Nanobody design against a DUF4806 domain-containing protein

The starting design is a 112-residue nanobody (VHH) that sits against a largely helical surface of its target, a DUF4806 domain-containing protein from Cardiocondyla obscurior. The target sequence may represent just one domain of that protein.

Target sequence: MTKDHAQYENLYSHGNNAHIMMRNIFKTAITDKLATNFSWTGKKNKKPFKDLEISKLMIQAVRILYDDITESDFADYASKWLAQASVRVQRRN

Starting nanobody: EVQLVESGGGLVQAGGSLRLSCVASGITSLSFFMAWYRQPPGNERDWVATILDSSTGYADSVKGRFTVSRDNAKNTLYLQMNSLEPEDTATYYCWDLRYNIWGQGTLVTVSS

Folding the sequences together gives this model.
């Protein structure tokens, strides 16, 4: 692990797991309003998040710190995050 | 005390080019994951480009026209914007994953 990656491990490793990191990346990388337009696979009236270049970079970033996280693990998390986007938009009221 | 400061924005004619800079202070090295976002007037902040170590990714609307890069010796992230279009008009922000911080932004206005 490089010095840069070791510093990131310190920031994301306290009380951490891959799910905390994935939550932080999703919260910042895409607004909840925009997230409502996506699902992971792009079913019915939604765009496929899995096809976006940012999603591929997010997977790579998580795997740098947590190399046992698979793309399927990420997809499961992302699907739930995207599916709840409209609920999160309503809560911000 | 980590801060990001964007610069290089301005008024440019369609078809022109600009290079934005994002200088990080209060740190010894840039984050392995940094990104550019933009907020067009009256709209949500939208992803533009990301650099992850040596890998890069771009929004479809800017592919082939924009290039993200960094100079680790200067703690600076760059966005080279070519073939600018009026729809590229926005405030551009840089973001750092490690500290979860944004810069204050730099305004780019592209006139037709």
């Amino acid at each position: 692990m490089t010095k840069d990656h070791a510093q990131y491990e310190n920031l994301y490793s306290h009380g951490n797991n891959a799910h905390i990191m994935m939550r932080n990346i999703f919260k910042t990388a895409i607004t909840d309003k925009l997230a409502t337009n996506f699902s992971w696979t792009g079913k019915k009236n939604k765009k496929p998040f899995k096809d976006l270049e940012i999603s591929k970079l997010m997977i790579q970033a998580v795997r740098i710190l947590y190399d046992d996280i698979t793309e399927s693990d990420f997809a499961d998390y992302a699907s739930k995050w995207l599916a709840q986007a409209s609920v999160r938009v309503q809560r911000r009221n | 005390e980590v801060q990001l400061v964007e610069s290089g924005g301005g008024l440019v004619q369609a078809g022109g080019s600009l290079r934005l800079s994002c200088v990080a202070s209060g740190i010894t090295s840039l984050s392995f994951f940094m990104a550019w976002y933009r907020q067009p007037p009256g709209n949500e902040r939208d992803w533009v480009a990301t650099i992850l170590d040596s890998s890069t990714g771009y929004a479809d609307s800017v592919k082939g026209r924009f290039t993200v890069s960094r100079d680790n010796a200067k703690n600076t992230l760059y966005l080279q914007m070519n073939s600018l279009e009026p729809e590229d008009t926005a405030t551009y922000y840089c973001w750092d994953l490690r500290y979860n911080i944004w810069g204050q932004g730099t305004l780019v206005t592209v006139s037709s």

Residues are numbered sequentially along each chain, not by an antibody scheme. All structures and outcomes here come from computation and interface scoring, with nothing measured in an experiment.

The nanobody uses both its binding loops (CDRs) and its framework. Its F32 and F33 in CDR1 and T50 and L52 in CDR2 cover the target helix bearing L57, Q60, A61 and I64. In CDR3, W95 and N100 meet target T28, while L97 reaches target Y12 and I25. From the framework, Y37 hydrogen-bonds to the backbone of target A29, E44 and D46 lie against target L34, W47 rests on target E53 and I54, and K63 forms a salt bridge with that same E53. Each round tests one or more swaps against the baseline, the best design up to that point.

1. What does F33W do in CDR1? It comes out about level in the prediction, and the baseline stays. The phenylalanine lies against target L57 and A61, whereas the tryptophan meets target M58 and A61. This hydrophobic stretch of helix seems to accept a larger ring, but exchanging one neighbor for another brings no clear gain.

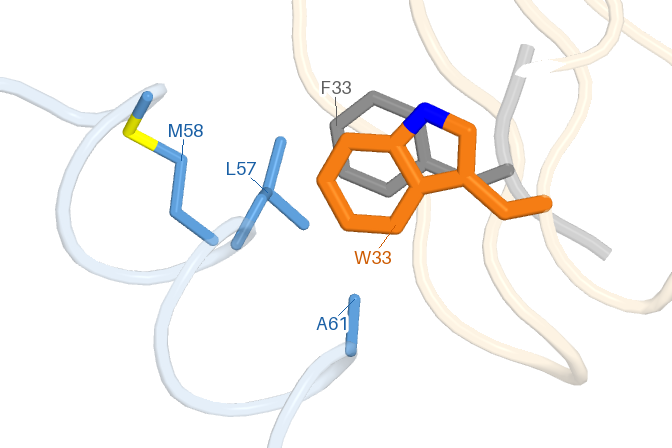
F33W is shown near target L57, M58 and A61, with the old side chain gray, the new one orange and target residues blue. Only one of the repeated predictions is pictured each time, with dashes for its possible hydrogen bonds; the text goes by what most predictions agree on, which may be fewer bonds.

2. How does F32P+F33I fare? The pair is far less likely to bind, by the model, and is dropped. The original CDR1 rings together cover target L57, A61 and I64, and without them the nanobody cannot be placed reliably. Lost aromatic surface or proline's restricted backbone could be responsible, but this round cannot separate the swaps.

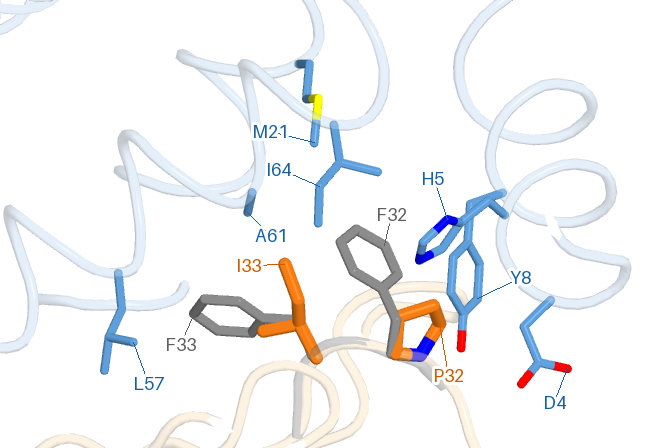
F32P+F33I is overlaid on the earlier design's pose, near target Y8, L57, A61 and I64.

3. What follows from R98W in CDR3? It is markedly inferior by the score, so arginine stays. R98 only grazes target L11 and Y12, yet the tryptophan variant has no dependable binding position. Such light contacts do not explain so large a loss, although the rigid double ring may be hard to accommodate.

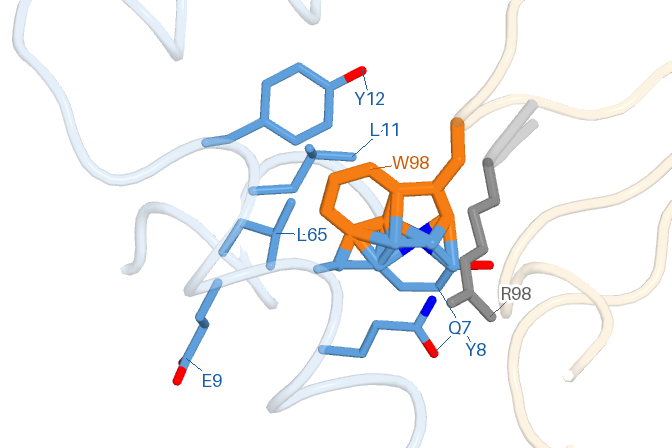
R98W appears with target Q7, Y8, L11 and Y12.

4. Where does F32Y+F33L stand? It comes out far behind in the prediction and is set aside. In place of the CDR1 packing on target L57, A61 and I64, the model finds no convincing arrangement. Tyrosine adds a hydroxyl near nonpolar side chains and leucine removes a ring, and either might disturb the fit.

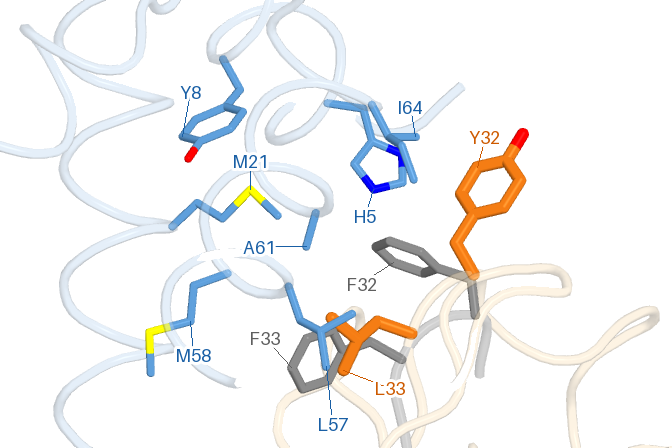
F32Y+F33L is drawn beside target Y8, L57, M58, A61 and I64.

5. What is the effect of T50S in CDR2? The swap is computed to be favorable and enters the baseline. Threonine rests against target L57, while serine, a methyl group smaller, only brushes target I54 and L57. Elsewhere, binder Y37 gains a hydrogen bond to the backbone of target T28. The benefit may therefore come from a small resettling of the nanobody.

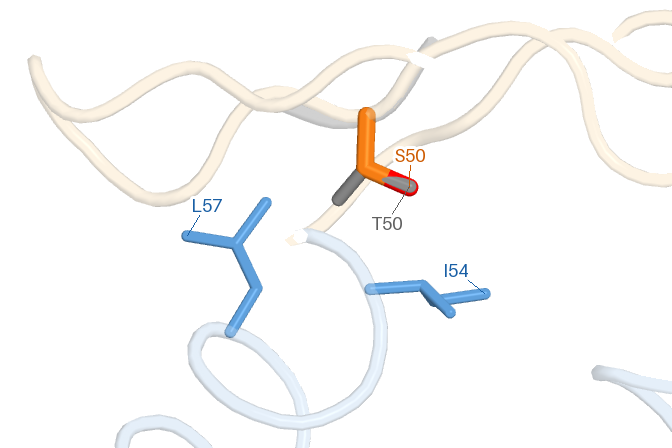
T50S is shown next to target I54 and L57.

6. How does F32P+L52I compare with the S50 baseline? It is far inferior by the score and is not kept. Binder F32 and L52 converge from CDR1 and CDR2 on target A61 and I64, with L52 also reaching target L57 and Q60. The variant has no trustworthy placement. Both swaps reshape this hydrophobic cluster, so neither can be singled out here.

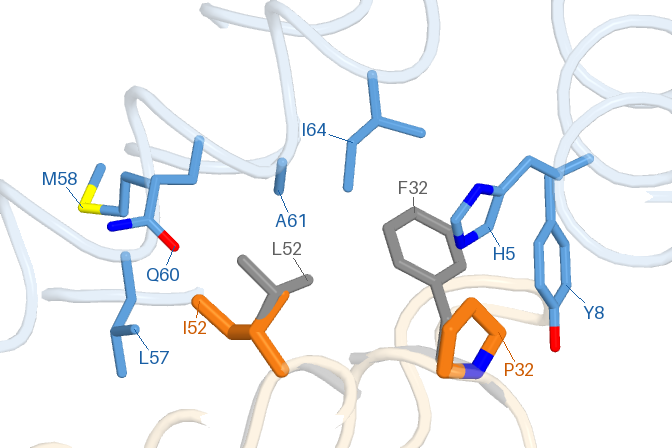
F32P+L52I is laid onto the earlier pose, with target L57, Q60, A61 and I64.

7. What happens with F32P alone? It is much less likely to bind, by the model, and the baseline holds. The ring that covered target A61 and I64 is gone, and no reliable complex emerges. Proline also removes a backbone NH and may distort CDR1. This swap could account for the losses in rounds 2 and 6, leaving the individual effects of F33I and L52I unknown.

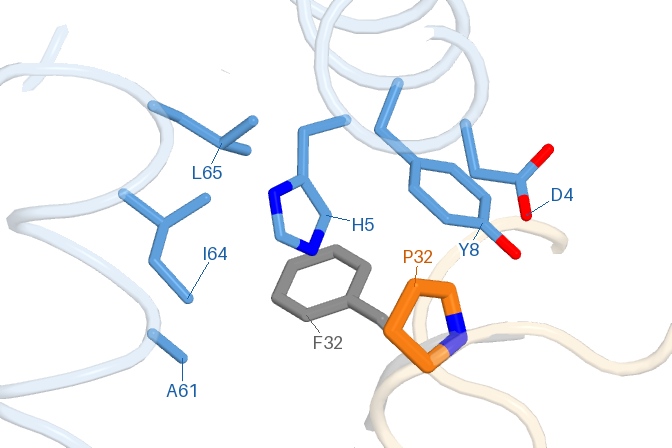
F32P is superimposed on the earlier pose, near target H5, Y8, A61 and I64.

8. What does R98K bring to CDR3? It comes out ahead in the prediction and is carried forward with S50. In the baseline, R98 has come to hydrogen-bond with target Q7 and lie against target Q7 and L11. Lysine keeps the positive charge but makes no consistent contact with the target. The contacts do not explain this gain.

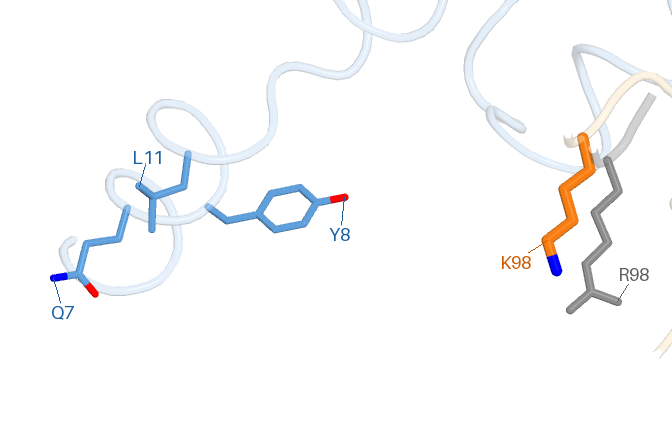
R98K is seen alongside target Q7, Y8 and L11.

9. How does the neighboring swap L97K turn out? It is computed to be strongly unfavorable, so leucine remains. Binder L97 sits against target I25, and with lysine there the model cannot settle on a binding position. A plausible reason is the cost of taking a charged group out of water and putting it against a nonpolar side chain.

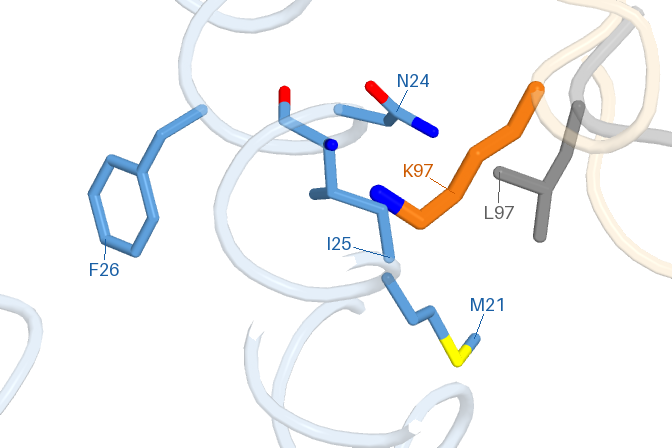
L97K is placed on the earlier pose, beside target M21, N24, I25 and F26.

10. What comes of S50T now that K98 is present? The reversal falls far behind in the prediction, and serine stays. Threonine turns a glancing contact with target L57 into closer packing. However, binder Y37 loses its hydrogen bond to the backbone of target T28, and binder E44 and D46 lose their packing against target L34. As in round 5, this CDR2 position appears to influence how the framework sits.

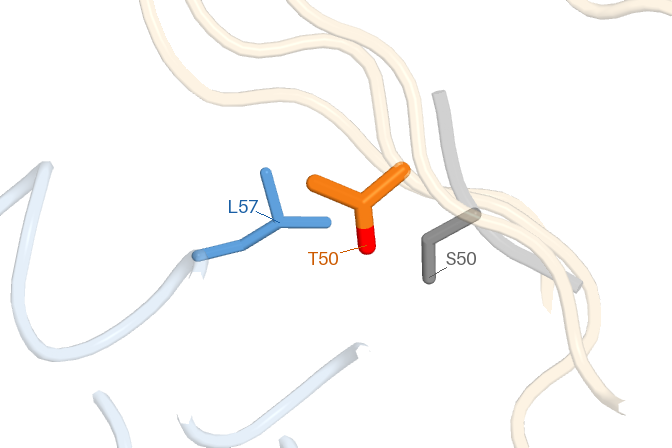
S50T is drawn with target L57.

11. Does Y58H in CDR2 change the outlook? It is inferior by the score and is left out. Tyrosine and histidine both hydrogen-bond to target E53 through the binder's backbone. That unchanged contact offers no explanation for the loss, though the tyrosine ring might help support the nanobody's own structure.

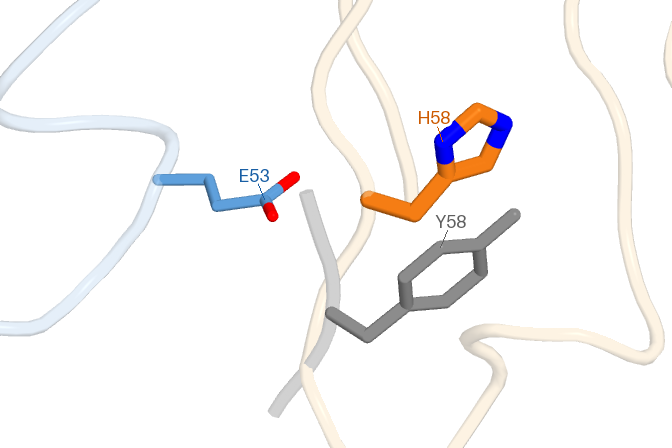
Y58H appears beside target E53.

12. What about N100H in CDR3? It is about as likely to bind as the baseline, by the model, and is not adopted. The asparagine now only skims target T28, while histidine settles against target N24. Meanwhile binder Y37 loses its packing against target T28, so the gain and loss may roughly cancel.

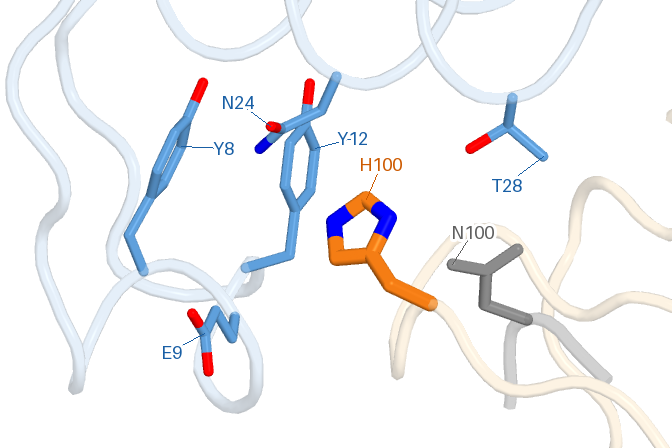
N100H is shown with target Y8, Y12, N24 and T28.

13. How does the CDR2 pair S50Q+D53N do? It is computed to be highly unfavorable and is discarded. Binder S50 and D53 make only marginal contact with target L57 and I64, respectively, yet the variant yields no credible binding arrangement. Glutamine may be too long for the space, or the aspartate's charge may matter, and the pair leaves both possibilities open.

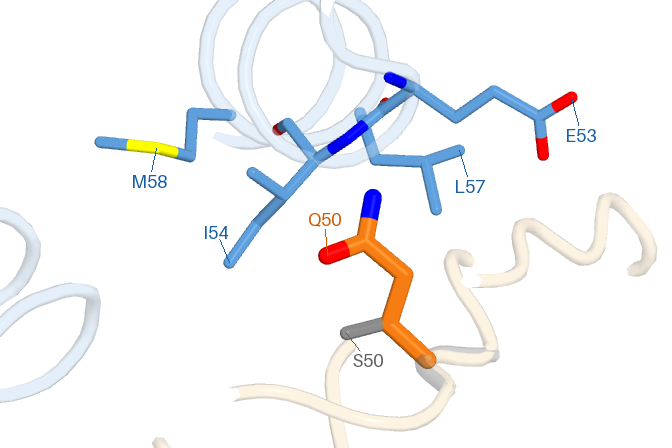
S50Q is overlaid on the earlier pose, near target E53, I54, L57 and M58.

14. What does L52M do in CDR2? It comes out far behind in the prediction, leaving the baseline unchanged. Leucine fits against target L57, Q60, A61 and I64, whereas the methionine variant cannot be positioned with confidence. Both side chains are hydrophobic and similar in size, which suggests that leucine's branched shape matters on this helix face.

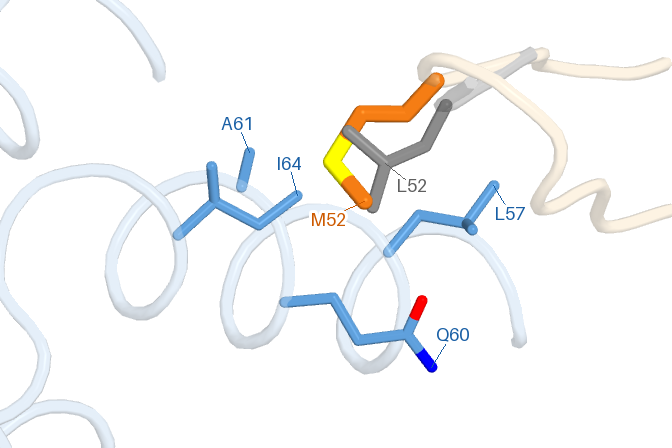
L52M is seen with target L57, Q60, A61 and I64.

15. And L52K at the same position? It is far less likely to bind, by the model, so L52 stays. Leucine's contacts with target L57, Q60, A61 and I64 again give way to an uncertain placement. Lysine is unbranched and flexible like methionine, and its charge is probably a further burden on this mostly nonpolar patch.

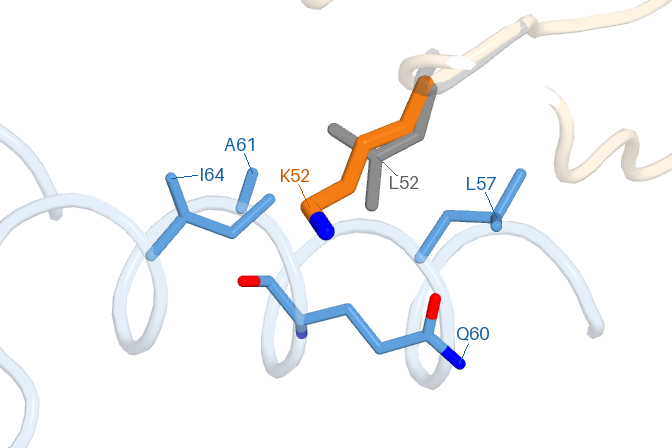
L52K is laid onto the earlier pose, beside target L57, Q60, A61 and I64.

16. What results from S50V+K98Y, spanning CDR2 and CDR3? The pair is superior by the score and becomes the baseline. Valine nestles against target I54 and L57, where serine only brushed the latter. Tyrosine lies against target Y8, L11 and Y12, where lysine had no lasting partner. Binder L30 gains a backbone hydrogen bond to target Y8 and binder F33 reaches target M58, although binder Y37 loses its hydrogen bond and packing with target T28. Added nonpolar contact plausibly outweighs that loss, but neither swap can take the credit alone.

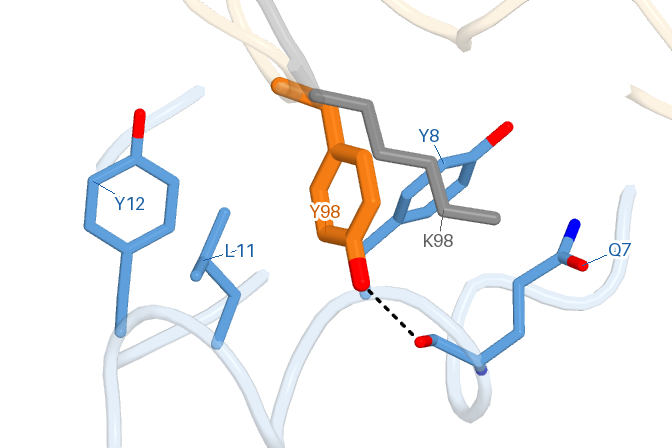
K98Y is shown with the old binder laid onto the new pose, near target Q7, Y8, L11 and Y12.

17. How does F32L play out in this setting? It is computed to be roughly neutral, and phenylalanine is retained. By now F32 in CDR1 contacts target H5, Y8, A61, I64 and L65. Leucine keeps only the packing and backbone hydrogen bond with target Y8. Hydrogen bonds from binder L30 to target Y8 and binder D53 to target H5 disappear, while binder N100 gains packing against target T28. The contacts do not readily explain why so much can go at so little cost.

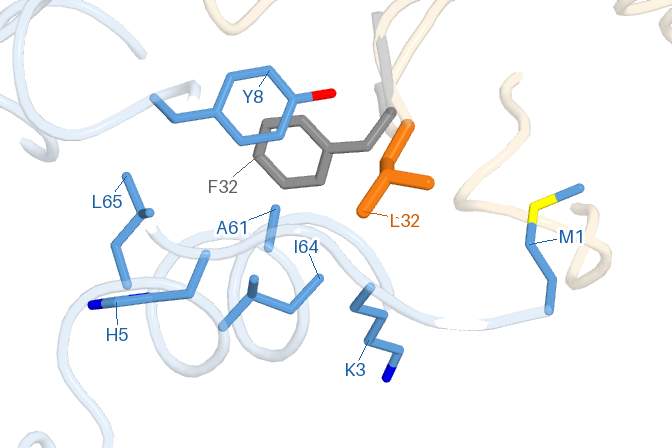
F32L is drawn among target H5, Y8, A61, I64 and L65.

18. What is the effect of S29G in CDR1? The variant is more likely to bind, by the model, and the swap is kept. Serine only grazes target Q7 and Y8, and glycine has no regular target contact. Elsewhere, binder F33, R45 and Y98 gain packing against target I25, T31 and M21, respectively. Binder L30 loses its backbone hydrogen bond to target Y8, and binder E44 and L97 lose packing against target T31 and I25, respectively. Glycine's backbone freedom may let the loop and its neighbors settle differently.

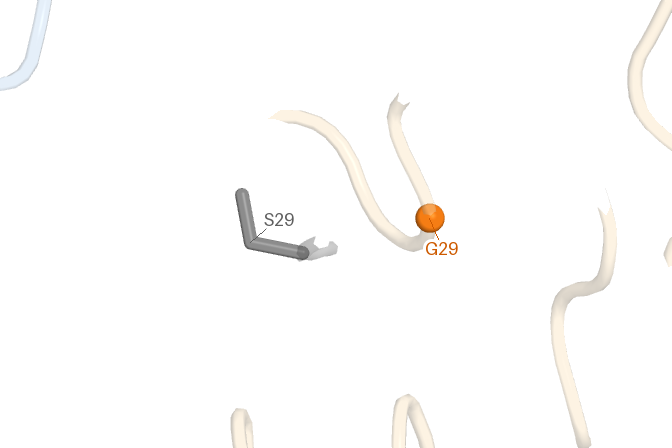
S29G is shown with the old binder superimposed on the new pose.

The best design overall carries S29G+T50V+R98Y relative to the start. It comes out far ahead of the starting nanobody in the prediction, and its interface is modelled with confidence.

Final nanobody: EVQLVESGGGLVQAGGSLRLSCVASGITGLSFFMAWYRQPPGNERDWVAVILDSSTGYADSVKGRFTVSRDNAKNTLYLQMNSLEPEDTATYYCWDLYYNIWGQGTLVTVSS

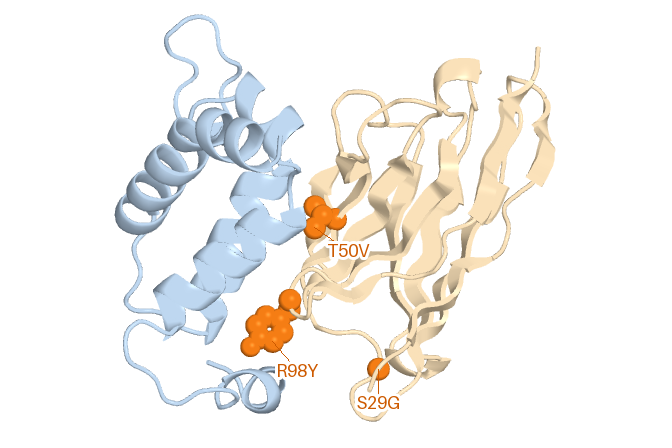
The whole final complex is shown with the target pale blue, the binder pale orange and the side chains that differ from the start as orange spheres.

For this target, the predictions favor closely fitted hydrophobic cover along the helix from I54 to L65, supplied by binder F32, F33, W47, V50 and L52. Position 52 favors leucine over both methionine and lysine. Position 33 accepts phenylalanine or tryptophan, and position 32 tolerates leucine, at least alongside V50 and Y98. Position 50 does well with serine, or with valine when paired with Y98. Threonine trails serine, so small size alone is not enough.

The favored design also engages target Y8 through binder S31, F32, Y98 and Y99, with glycine at position 29 of CDR1. Binder Y98 hydrogen-bonds to the backbone of target Y8 and also lies against target M21 and L65. Polar links surround these patches: binder D53 with target H5, N100 with target T28, Y37 with the backbone of target A29, E44 with target T31, and Y58 and K63 with target E53. Most of those links are not tested individually.

The predictions argue against proline at binder position 32, lysine in place of the nonpolar L52 or L97, methionine at 52, tryptophan at 98 and histidine at 58. They also disfavor F32Y+F33L and S50Q+D53N as pairs. What they favor is a set of nonpolar and aromatic side chains shaped to the target's helices, with the framework still seated against target A29, L34 and E53.